A helical minibinder against a Marinilabilia rubra response regulator

The starting design was a 72-residue helical minibinder that lay with its third and fourth helices against a two-component system response regulator from Marinilabilia rubra, or possibly one domain of that protein. All structures and binding outcomes described here were computed, and none came from an assay.

Target sequence: MLEKNRKAMAKRIIIVDDSESTRYVVKLALAQTDATIIEASDGTEALELFDGRKVDLLITDFNMPEMNGDELIRAVRKNDNYLETPILLLTGKEKEFSDNQLMNELRGWIKKPFIKDSFVKEVKNCLYQESLCCR

Starting design: MSEEEIKEIIRNASLEVYDLFKRVEEIAKERGWPEEKIDDLFFLLLNLKFFAEEADKESAISLAKYIIEKLQ

The predicted pose of the binder on its target:
Amino acid sequence: MLEKNRKAMAKRIIIVDDSESTRYVVKLALAQTDATIIEASDGTEALELFDGRKVDLLITDFNMPEMNGDELIRAVRKNDNYLETPILLLTGKEKEFSDNQLMNELRGWIKKPFIKDSFVKEVKNCLYQESLCCR
Amino acid sequence: MSEEEIKEIIRNASLEVYDLFKRVEEIAKERGWPEEKIDDLFFLLLNLKFFAEEADKESAISLAKYIIEKLQ
Repeated sequence: MLEKNRKAMAKRIIIVDDSESTRYVVKLALAQTDATIIEASDGTEALELFDGRKVDLLITDFNMPEMNGDELIRAVRKNDNYLETPILLLTGKEKEFSDNQLMNELRGWIKKPFIKDSFVKEVKNCLYQESLCCR
Repeated sequence: MSEEEIKEIIRNASLEVYDLFKRVEEIAKERGWPEEKIDDLFFLLLNLKFFAEEADKESAISLAKYIIEKLQ
């Protein structure tokens, strides 16, 4: 049964990446999902968006000027409102860190460069599934 | 390469994407663009092909306009 109130259930997604092109493709890829996309170009700008308002998904690059993804993730998790917010990492490398503590904070990761279909699939998994044990 | 030529190549689907990549390389060589900018444009072109193949016309047109701005 389709309900006319689907916009009241719209997801709020924050994308943090210093590449304007990456942010633009993300917005286009998610345009038909009813998600509200909020952009930040670095971790410092991104932190201002974690002010108690709902965030359904954080998508962040790891290597960013000013504040890298690791620092951003730690800062986000210090706020009790966002302890369970799923975090999806965009990375250009298979393994950008050796510390498993950071990996425990992530719902998943996507290798850059990415293509719309694989990106949208991962985003939906982060938003609507609690476990990917069948992957 | 004119903006209209880019749009026509994109409309002709995956068989023409290779030609568009080659044209981007030619422009980048002439203008001395850094490899990062070239990679960024290839990322955009690959996604444009994908949007066009899915018949997401509105997104494909928006992305094509964005690419044209980046080529300037």

The binder covered a target helix bearing Glu20, Ser21, Thr22, Tyr24, Val25, Leu28 and Ala29, together with the neighboring stretch from Pro113 to Asp117. The binder's Asn47 lay against the target's Val25 and hydrogen-bonded to the backbone of Phe114 and Lys116. Each round made substitutions in the template, meaning the best design up to that point.

Round 1 combined p.Phe50His and p.Glu58Thr. The binder's Phe50 had rested on the target's Ile115 and Lys116, while Glu58 had no stable contact. As a result of the pair, predicted affinity was lost. His50 only grazed the target's Phe114 and Ile115, Thr58 made no lasting contact, and the binder's Tyr66 lost its hydrogen bond to the target's Glu20. Looser packing may have contributed, but the two substitutions could not be judged separately.

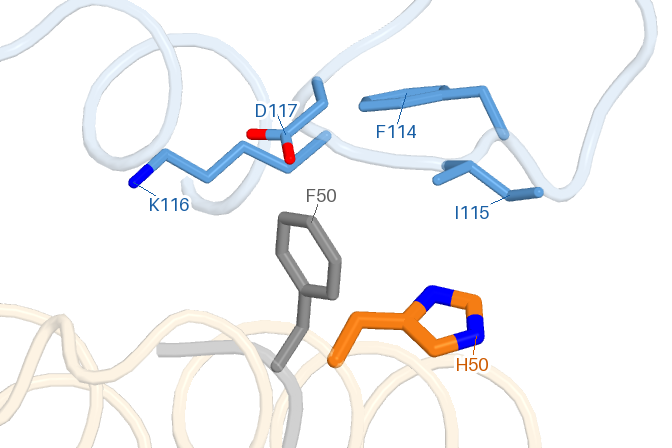
The p.Phe50His site beside target Phe114, Ile115, Lys116 and Asp117, with the old side chain gray, the new one orange and target residues blue. These views use one predicted model apiece and draw its polar contacts as dashes; the discussion ignores those that don't recur across predictions.

Round 2 introduced p.Phe43Tyr and p.Lys70Asp. Phe43 had nestled among the target's Thr22, Val25, Pro113 and Phe114, and Lys70 had formed a salt bridge with its Glu20. The variant was predicted to bind far less avidly than the template, and no reliable arrangement of the complex emerged. A hydroxyl in a largely nonpolar site and an acid facing a glutamate were both plausible causes.

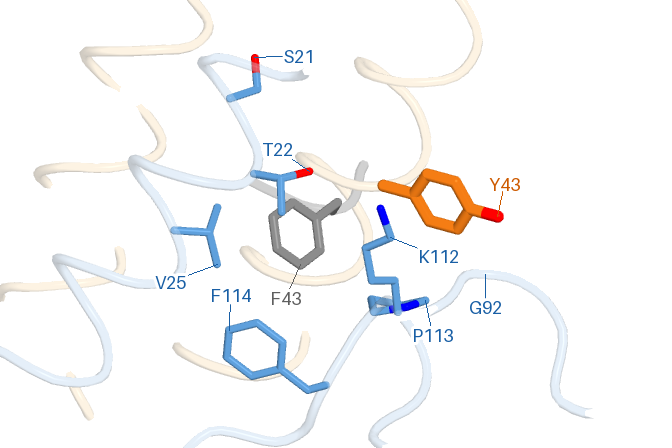
The p.Phe43Tyr site with target Thr22, Val25, Pro113, Phe114 and nearby residues.

Round 3 paired p.Asp40Ala with p.Phe43Arg, replacing a hydrogen-bond partner of the target's Ser21 and the same nestled ring. When these entered the template, predicted binding was greatly weakened, and the binder's placement became uncertain. Alanine could not supply the side-chain hydrogen bond, and arginine presumably brought charge where it was costly to bury.

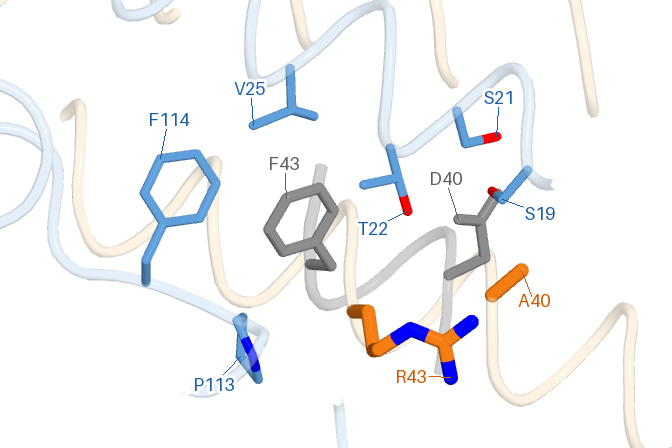
The p.Phe43Arg and p.Asp40Ala sites with target Ser21, Val25, Phe114 and their neighbors.

Round 4 made p.Leu63Phe alone. Leu63, on the fourth helix, had lain against the target's Tyr24 and Leu28. One would have expected the variant to bind much more weakly than the template. It had no dependable docked model. Since both side chains are hydrophobic, the likely difficulty was shape, with a broad, rigid ring fitting poorly where leucine had sat.

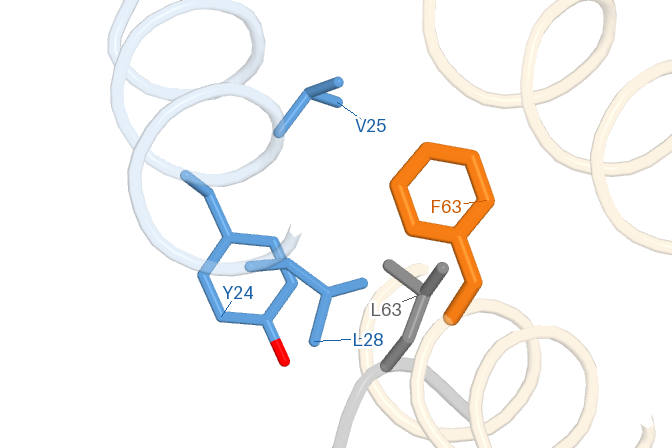
The p.Leu63Phe site beside target Tyr24, Val25 and Leu28.

Round 5 brought in p.Asp40Thr and p.Phe43Met, again at the residues facing the target's Ser21 and its Thr22, Val25, Pro113 and Phe114 patch. Under this pair, computed affinity went down sharply, leaving the contacts unresolved. Methionine kept the nonpolar character but perhaps could not replace a flat ring, and threonine may have missed the serine.

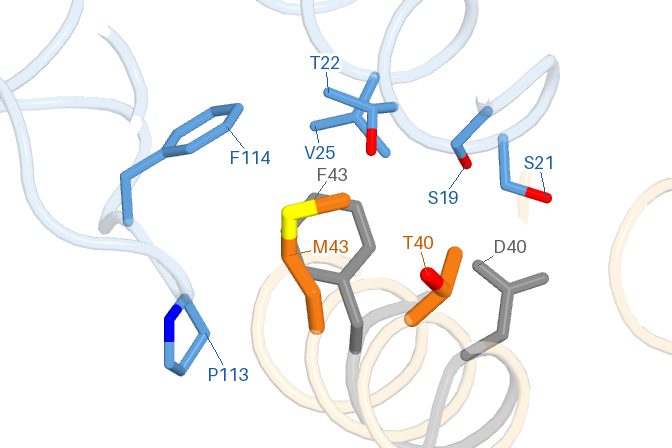
The p.Phe43Met and p.Asp40Thr sites with target Ser21, Thr22, Val25, Pro113 and adjacent residues.

Round 6 combined p.Leu44Asn and p.Glu54Trp. Leu44 had covered the target's Ser21. Glu54 had lain along the target's Lys116 and paired with its charge, while also sitting near the like-charged Asp117. As a result of the two substitutions, much predicted affinity was lost, and no convincing complex formed. Any relief of repulsion was perhaps outweighed by the missing salt bridge, the bulky indole or the loss of leucine's packing.

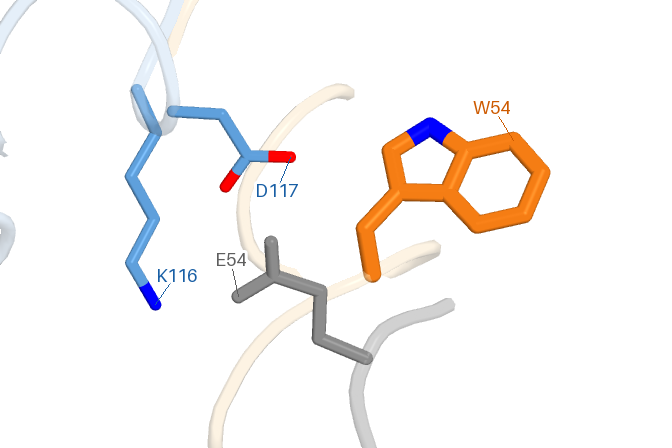
The p.Glu54Trp site beside target Lys116 and Asp117.

Round 7 introduced p.Phe51Arg and p.Asp56Asn. Phe51 had contacted the target's Leu28, Ala29 and Lys116, and Asp56, in a binder loop, had made a hydrogen bond to the target's Gln32 and a salt bridge to Lys116. The variant was predicted to bind far less avidly, with no trustworthy orientation. Adding a positive charge and removing a negative one probably made this region inhospitable to the lysine.

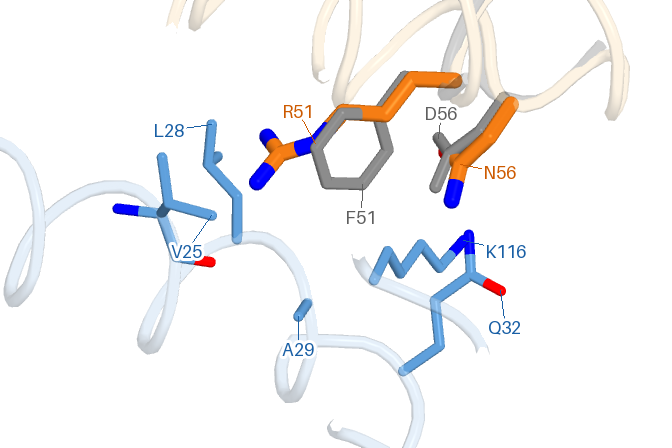
The p.Phe51Arg and p.Asp56Asn variant overlaid on the template's pose, with target Leu28, Ala29, Gln32, Lys116 and Val25.

Round 8 made p.Leu44Arg and p.Leu46His at leucines that had touched the target's Ser21 and Ile115, respectively. When both were introduced, modelled binding was severely weakened, and the binder could not be placed with confidence. Polar side chains may have spoiled the nonpolar face of the third helix, although neither was tested alone.

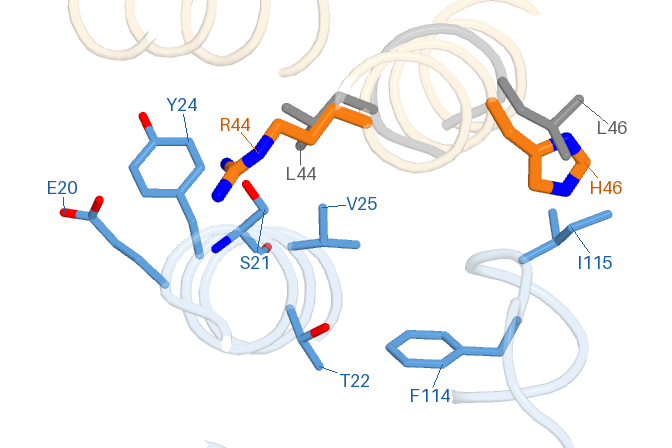
The p.Leu46His and p.Leu44Arg variant overlaid on the template's pose, with target Ser21, Ile115 and surrounding residues.

Round 9 paired p.Leu63Arg with p.Tyr66Lys. Leu63 had met the target's Tyr24 and Leu28, while Tyr66 had lain over Glu20, Ser21 and Tyr24 and hydrogen-bonded to the first two. One would have expected much weaker binding than with the template. No credible interface remained, probably because two flexible cations were poor replacements for the fourth helix's packing surface.

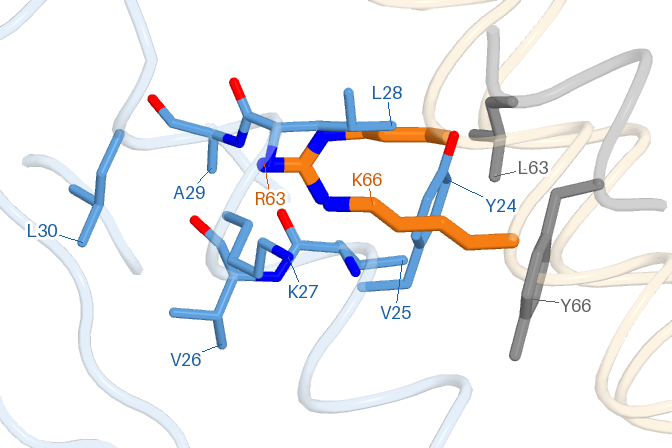
The p.Leu63Arg and p.Tyr66Lys variant overlaid on the template's pose, with target Tyr24 through Leu30.

Round 10 combined p.Phe51Tyr and p.Lys70Ile, altering the ring against the target's Leu28, Ala29 and Lys116 and the lysine paired with its Glu20. Under these substitutions, predicted affinity fell steeply, and the docking was unreliable. The added hydroxyl may have lacked room or a partner, and isoleucine could not form the salt bridge.

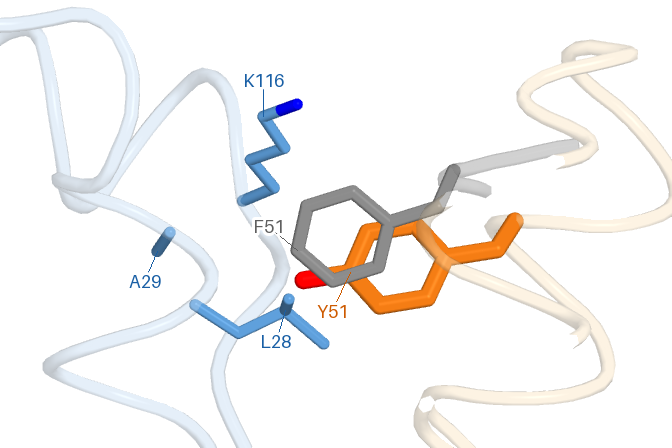
The p.Phe51Tyr site beside target Leu28, Ala29 and Lys116.

Round 11 introduced p.Asp40Glu and p.Phe51Leu, at the acid bonded to the target's Ser21 and the ring beside its Leu28 and Ala29. As a result, a large part of the computed affinity was lost, along with any well-defined binding mode. Both changes preserved chemical class, suggesting that length or shape mattered at one site at least.

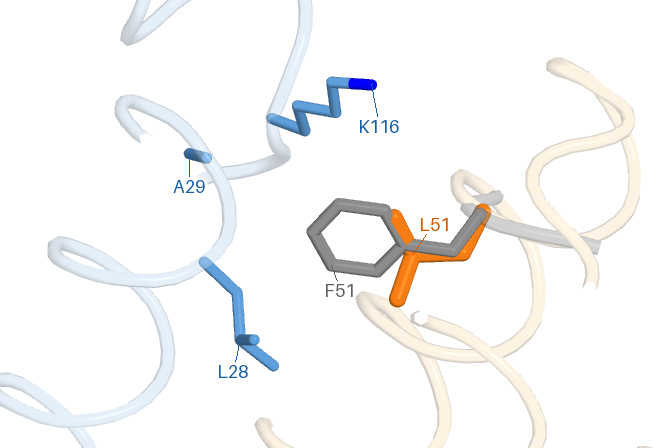
The p.Phe51Leu site overlaid on the template's pose, with target Leu28, Ala29 and Lys116.

Round 12 made p.Phe43Ile alone, at the ring that had contacted the target's Thr22, Val25, Pro113 and Phe114. The variant was predicted to bind less avidly than the template. Ile43 merely brushed Thr22 and Pro113. The binder's Asp40 gained a hydrogen bond to the target's Ser19, but its Asp56 and Tyr66 lost theirs to the target's Gln32 and Glu20. The smaller, branched side chain apparently underfilled the site.

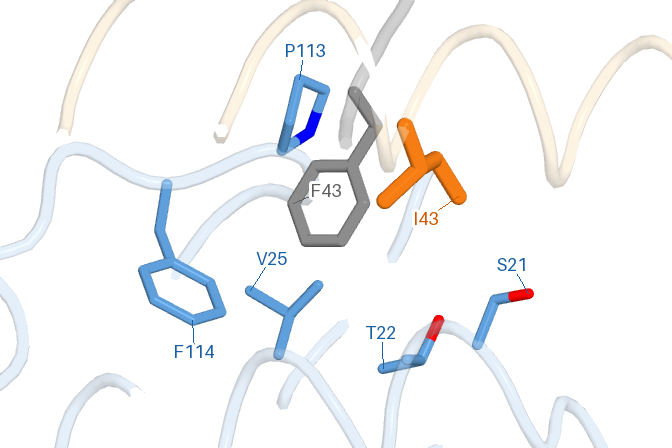
The p.Phe43Ile site with target Ser21, Thr22, Val25, Pro113 and Phe114.

Round 13 tested p.Asp56Tyr, replacing the loop residue that had engaged the target's Gln32 and Lys116. When it was introduced, predicted binding was greatly weakened, and no firm placement was found. Tyrosine may have cost a useful charge, crowded the interface edge or disturbed the loop.

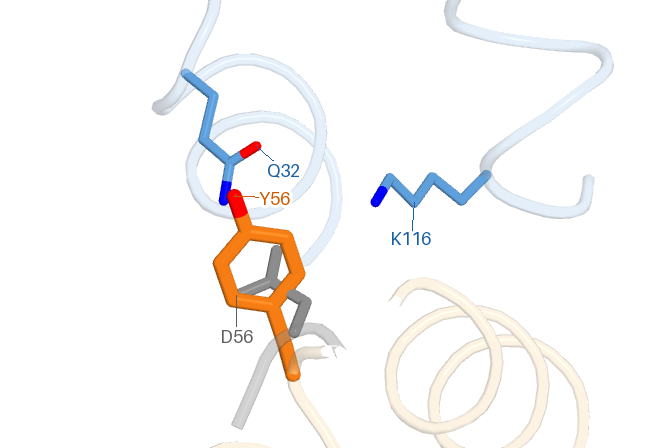
The p.Asp56Tyr variant overlaid on the template's pose, with target Gln32 and Lys116.

Round 14 paired p.Phe50Val with p.Tyr66Trp. Phe50 had rested on the target's Ile115 and Lys116, and Tyr66 had both packed and hydrogen-bonded along the target helix. One would have expected the variant to bind about as tightly as the template, and it was not adopted. Val50 kept both partners, while Trp66 lay against the target's Glu20 and Tyr24 without the hydrogen bonds. Both positions seemed to allow some variation, though opposing effects could have cancelled.

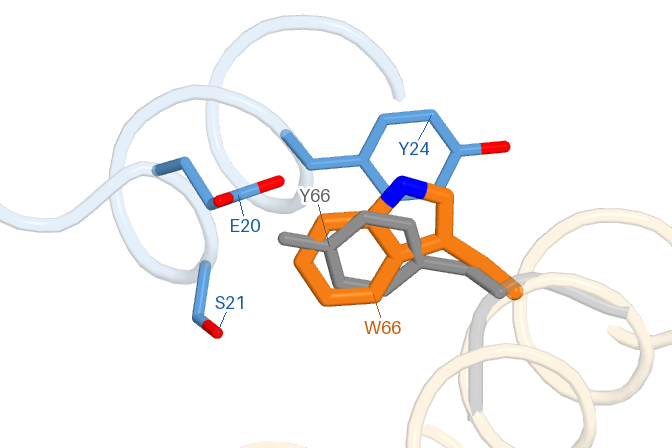
The p.Tyr66Trp site beside target Glu20, Ser21 and Tyr24.

Round 15 made p.Tyr66Asn, replacing the phenol that had covered the target's Glu20, Ser21 and Tyr24. Under this substitution, computed affinity went down heavily, and the geometry of the complex was left in doubt. Asparagine can hydrogen-bond, but it was probably too small to supply the ring's packing.

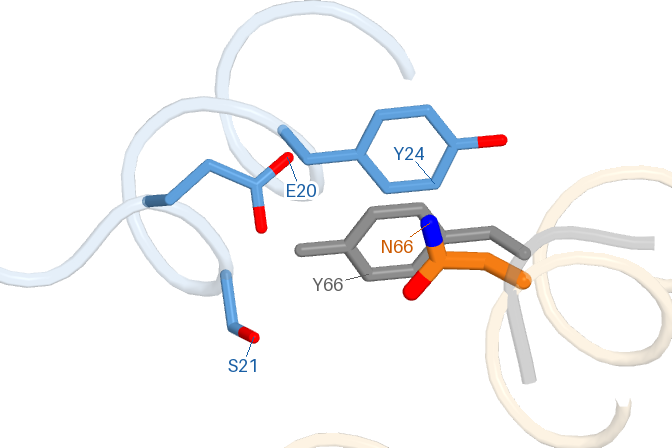
The p.Tyr66Asn site beside target Glu20, Ser21 and Tyr24.

Round 16 made p.Tyr66Phe, removing the hydroxyl from the residue that had hydrogen-bonded to the target's Glu20 and Ser21. As a result, predicted affinity was gained, and this variant became the template. Phe66 still lay against Glu20, Ser21 and Tyr24, with no hydrogen bonds. Taken with the earlier variants, this suggested that the ring was the valuable part, and that the hydroxyl's bonds may not have repaid the cost of shedding water.

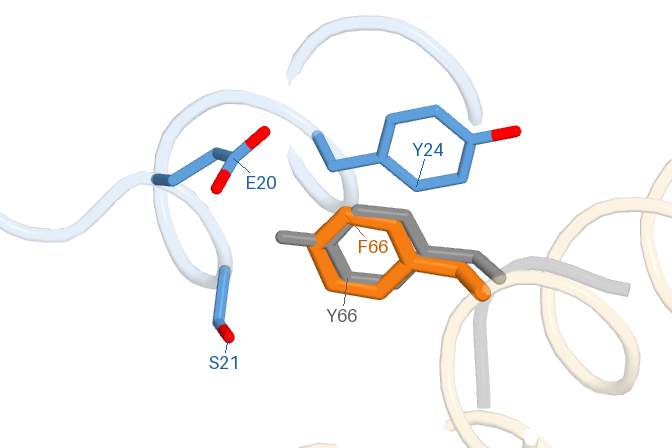
The p.Tyr66Phe site beside target Glu20, Ser21 and Tyr24.

Round 17 combined p.Asn12Leu and p.Val17Asp, in the binder's first and second helices, where neither residue had held a stable target contact. The variant was predicted to bind more avidly than the template, and both substitutions were carried forward. Neither new residue engaged the target. Elsewhere, the binder's Ser62 gained a backbone hydrogen bond to the target's Tyr24, and its Leu46 drew away from the target's Ile115. These shifts did not clearly explain the gain, which may have been indirect.

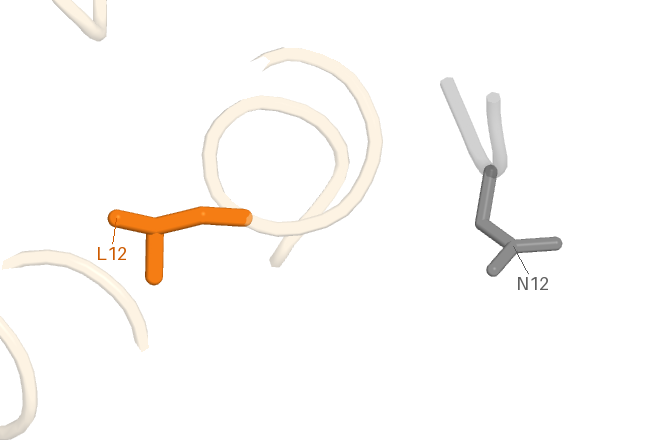
The p.Asn12Leu site, with the old binder overlaid on the new pose and no target residue near enough to draw.

Round 18 introduced p.Leu44Phe and p.Leu46Tyr. Leu44 had covered the target's Ser21, and Leu46 now only skimmed its Ile115. When the two rings entered the template, predicted binding was greatly weakened, with no reliable complex to inspect. Crowding at either position was a reasonable explanation.

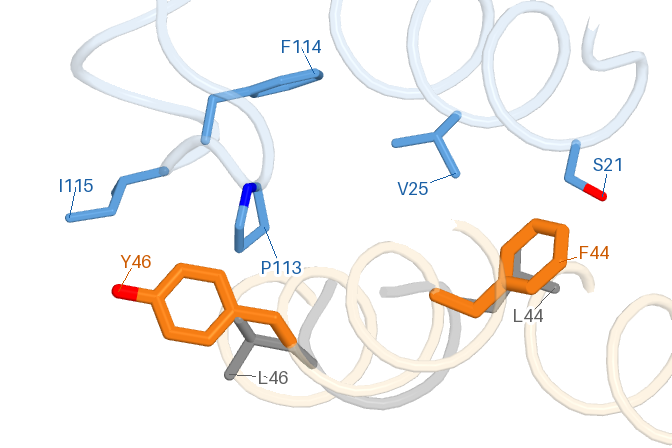
The p.Leu44Phe and p.Leu46Tyr sites with target Ser21, Val25, Pro113, Phe114 and Ile115.

Round 19 paired p.Leu46Ile with p.Phe50His. In this template, Leu46 had skimmed the target's Ile115 and Phe50 had rested against it. One would have expected the variant to bind more tightly, and it became the template. Ile46 lightly touched the target's Phe114 and Ile115, His50 lay against Ile115 and Lys116, and the binder's Ser62 lost its bond to the target's Tyr24. The same histidine had packed poorly in round 1, so its fit seemed to depend on the surrounding substitutions, and neither change could be credited alone.

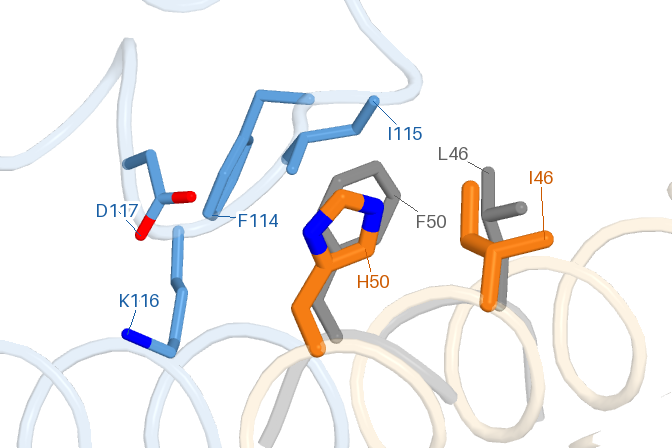
The p.Phe50His and p.Leu46Ile sites with target Phe114, Ile115, Lys116 and Asp117.

The best design overall carried p.Asn12Leu, p.Val17Asp, p.Leu46Ile, p.Phe50His and p.Tyr66Phe. It was predicted to bind far better than the starting design, through a confidently modelled interface.

Final design: MSEEEIKEIIRLASLEDYDLFKRVEEIAKERGWPEEKIDDLFFLLINLKHFAEEADKESAISLAKFIIEKLQ

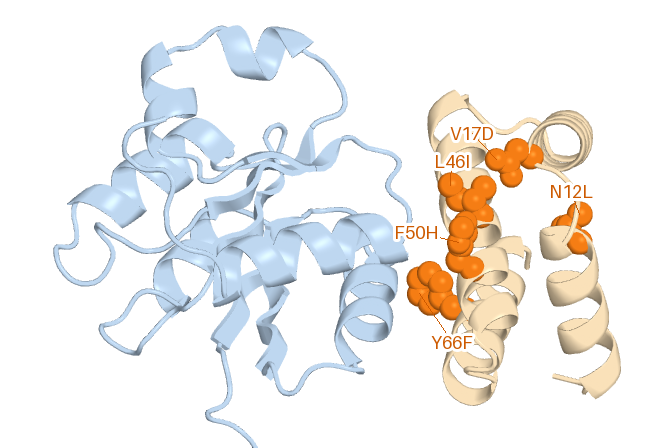
The whole final complex, with the target pale blue, the binder pale orange and side chains that differ from the start as orange spheres.

The predictions favored a closely fitted nonpolar core. The binder needed phenylalanine at position 43 against the target's Thr22, Val25, Pro113 and Phe114, leucine at 63 against Tyr24 and Leu28, and an aromatic ring at 66, best as phenylalanine, over Glu20, Ser21 and Tyr24. The binder's Phe51 and Leu44 also appeared worth keeping, although they were only changed in pairs. Positions 46 and 50, beside the target's Ile115, allowed more latitude, with isoleucine and histidine favored together.

Around that core, the favored designs retained the binder's Asp40 toward the target's Ser21, Lys70 toward Glu20, Glu54 toward Lys116, and the never-varied Asn47 against the target backbone. The binder's Asp56 was also best left alone, though it had no steady contact in the final model. The predictions argued against charges in the core, a smaller side chain at 43, added bulk at 63, and trading the ring at 66 for a small polar group.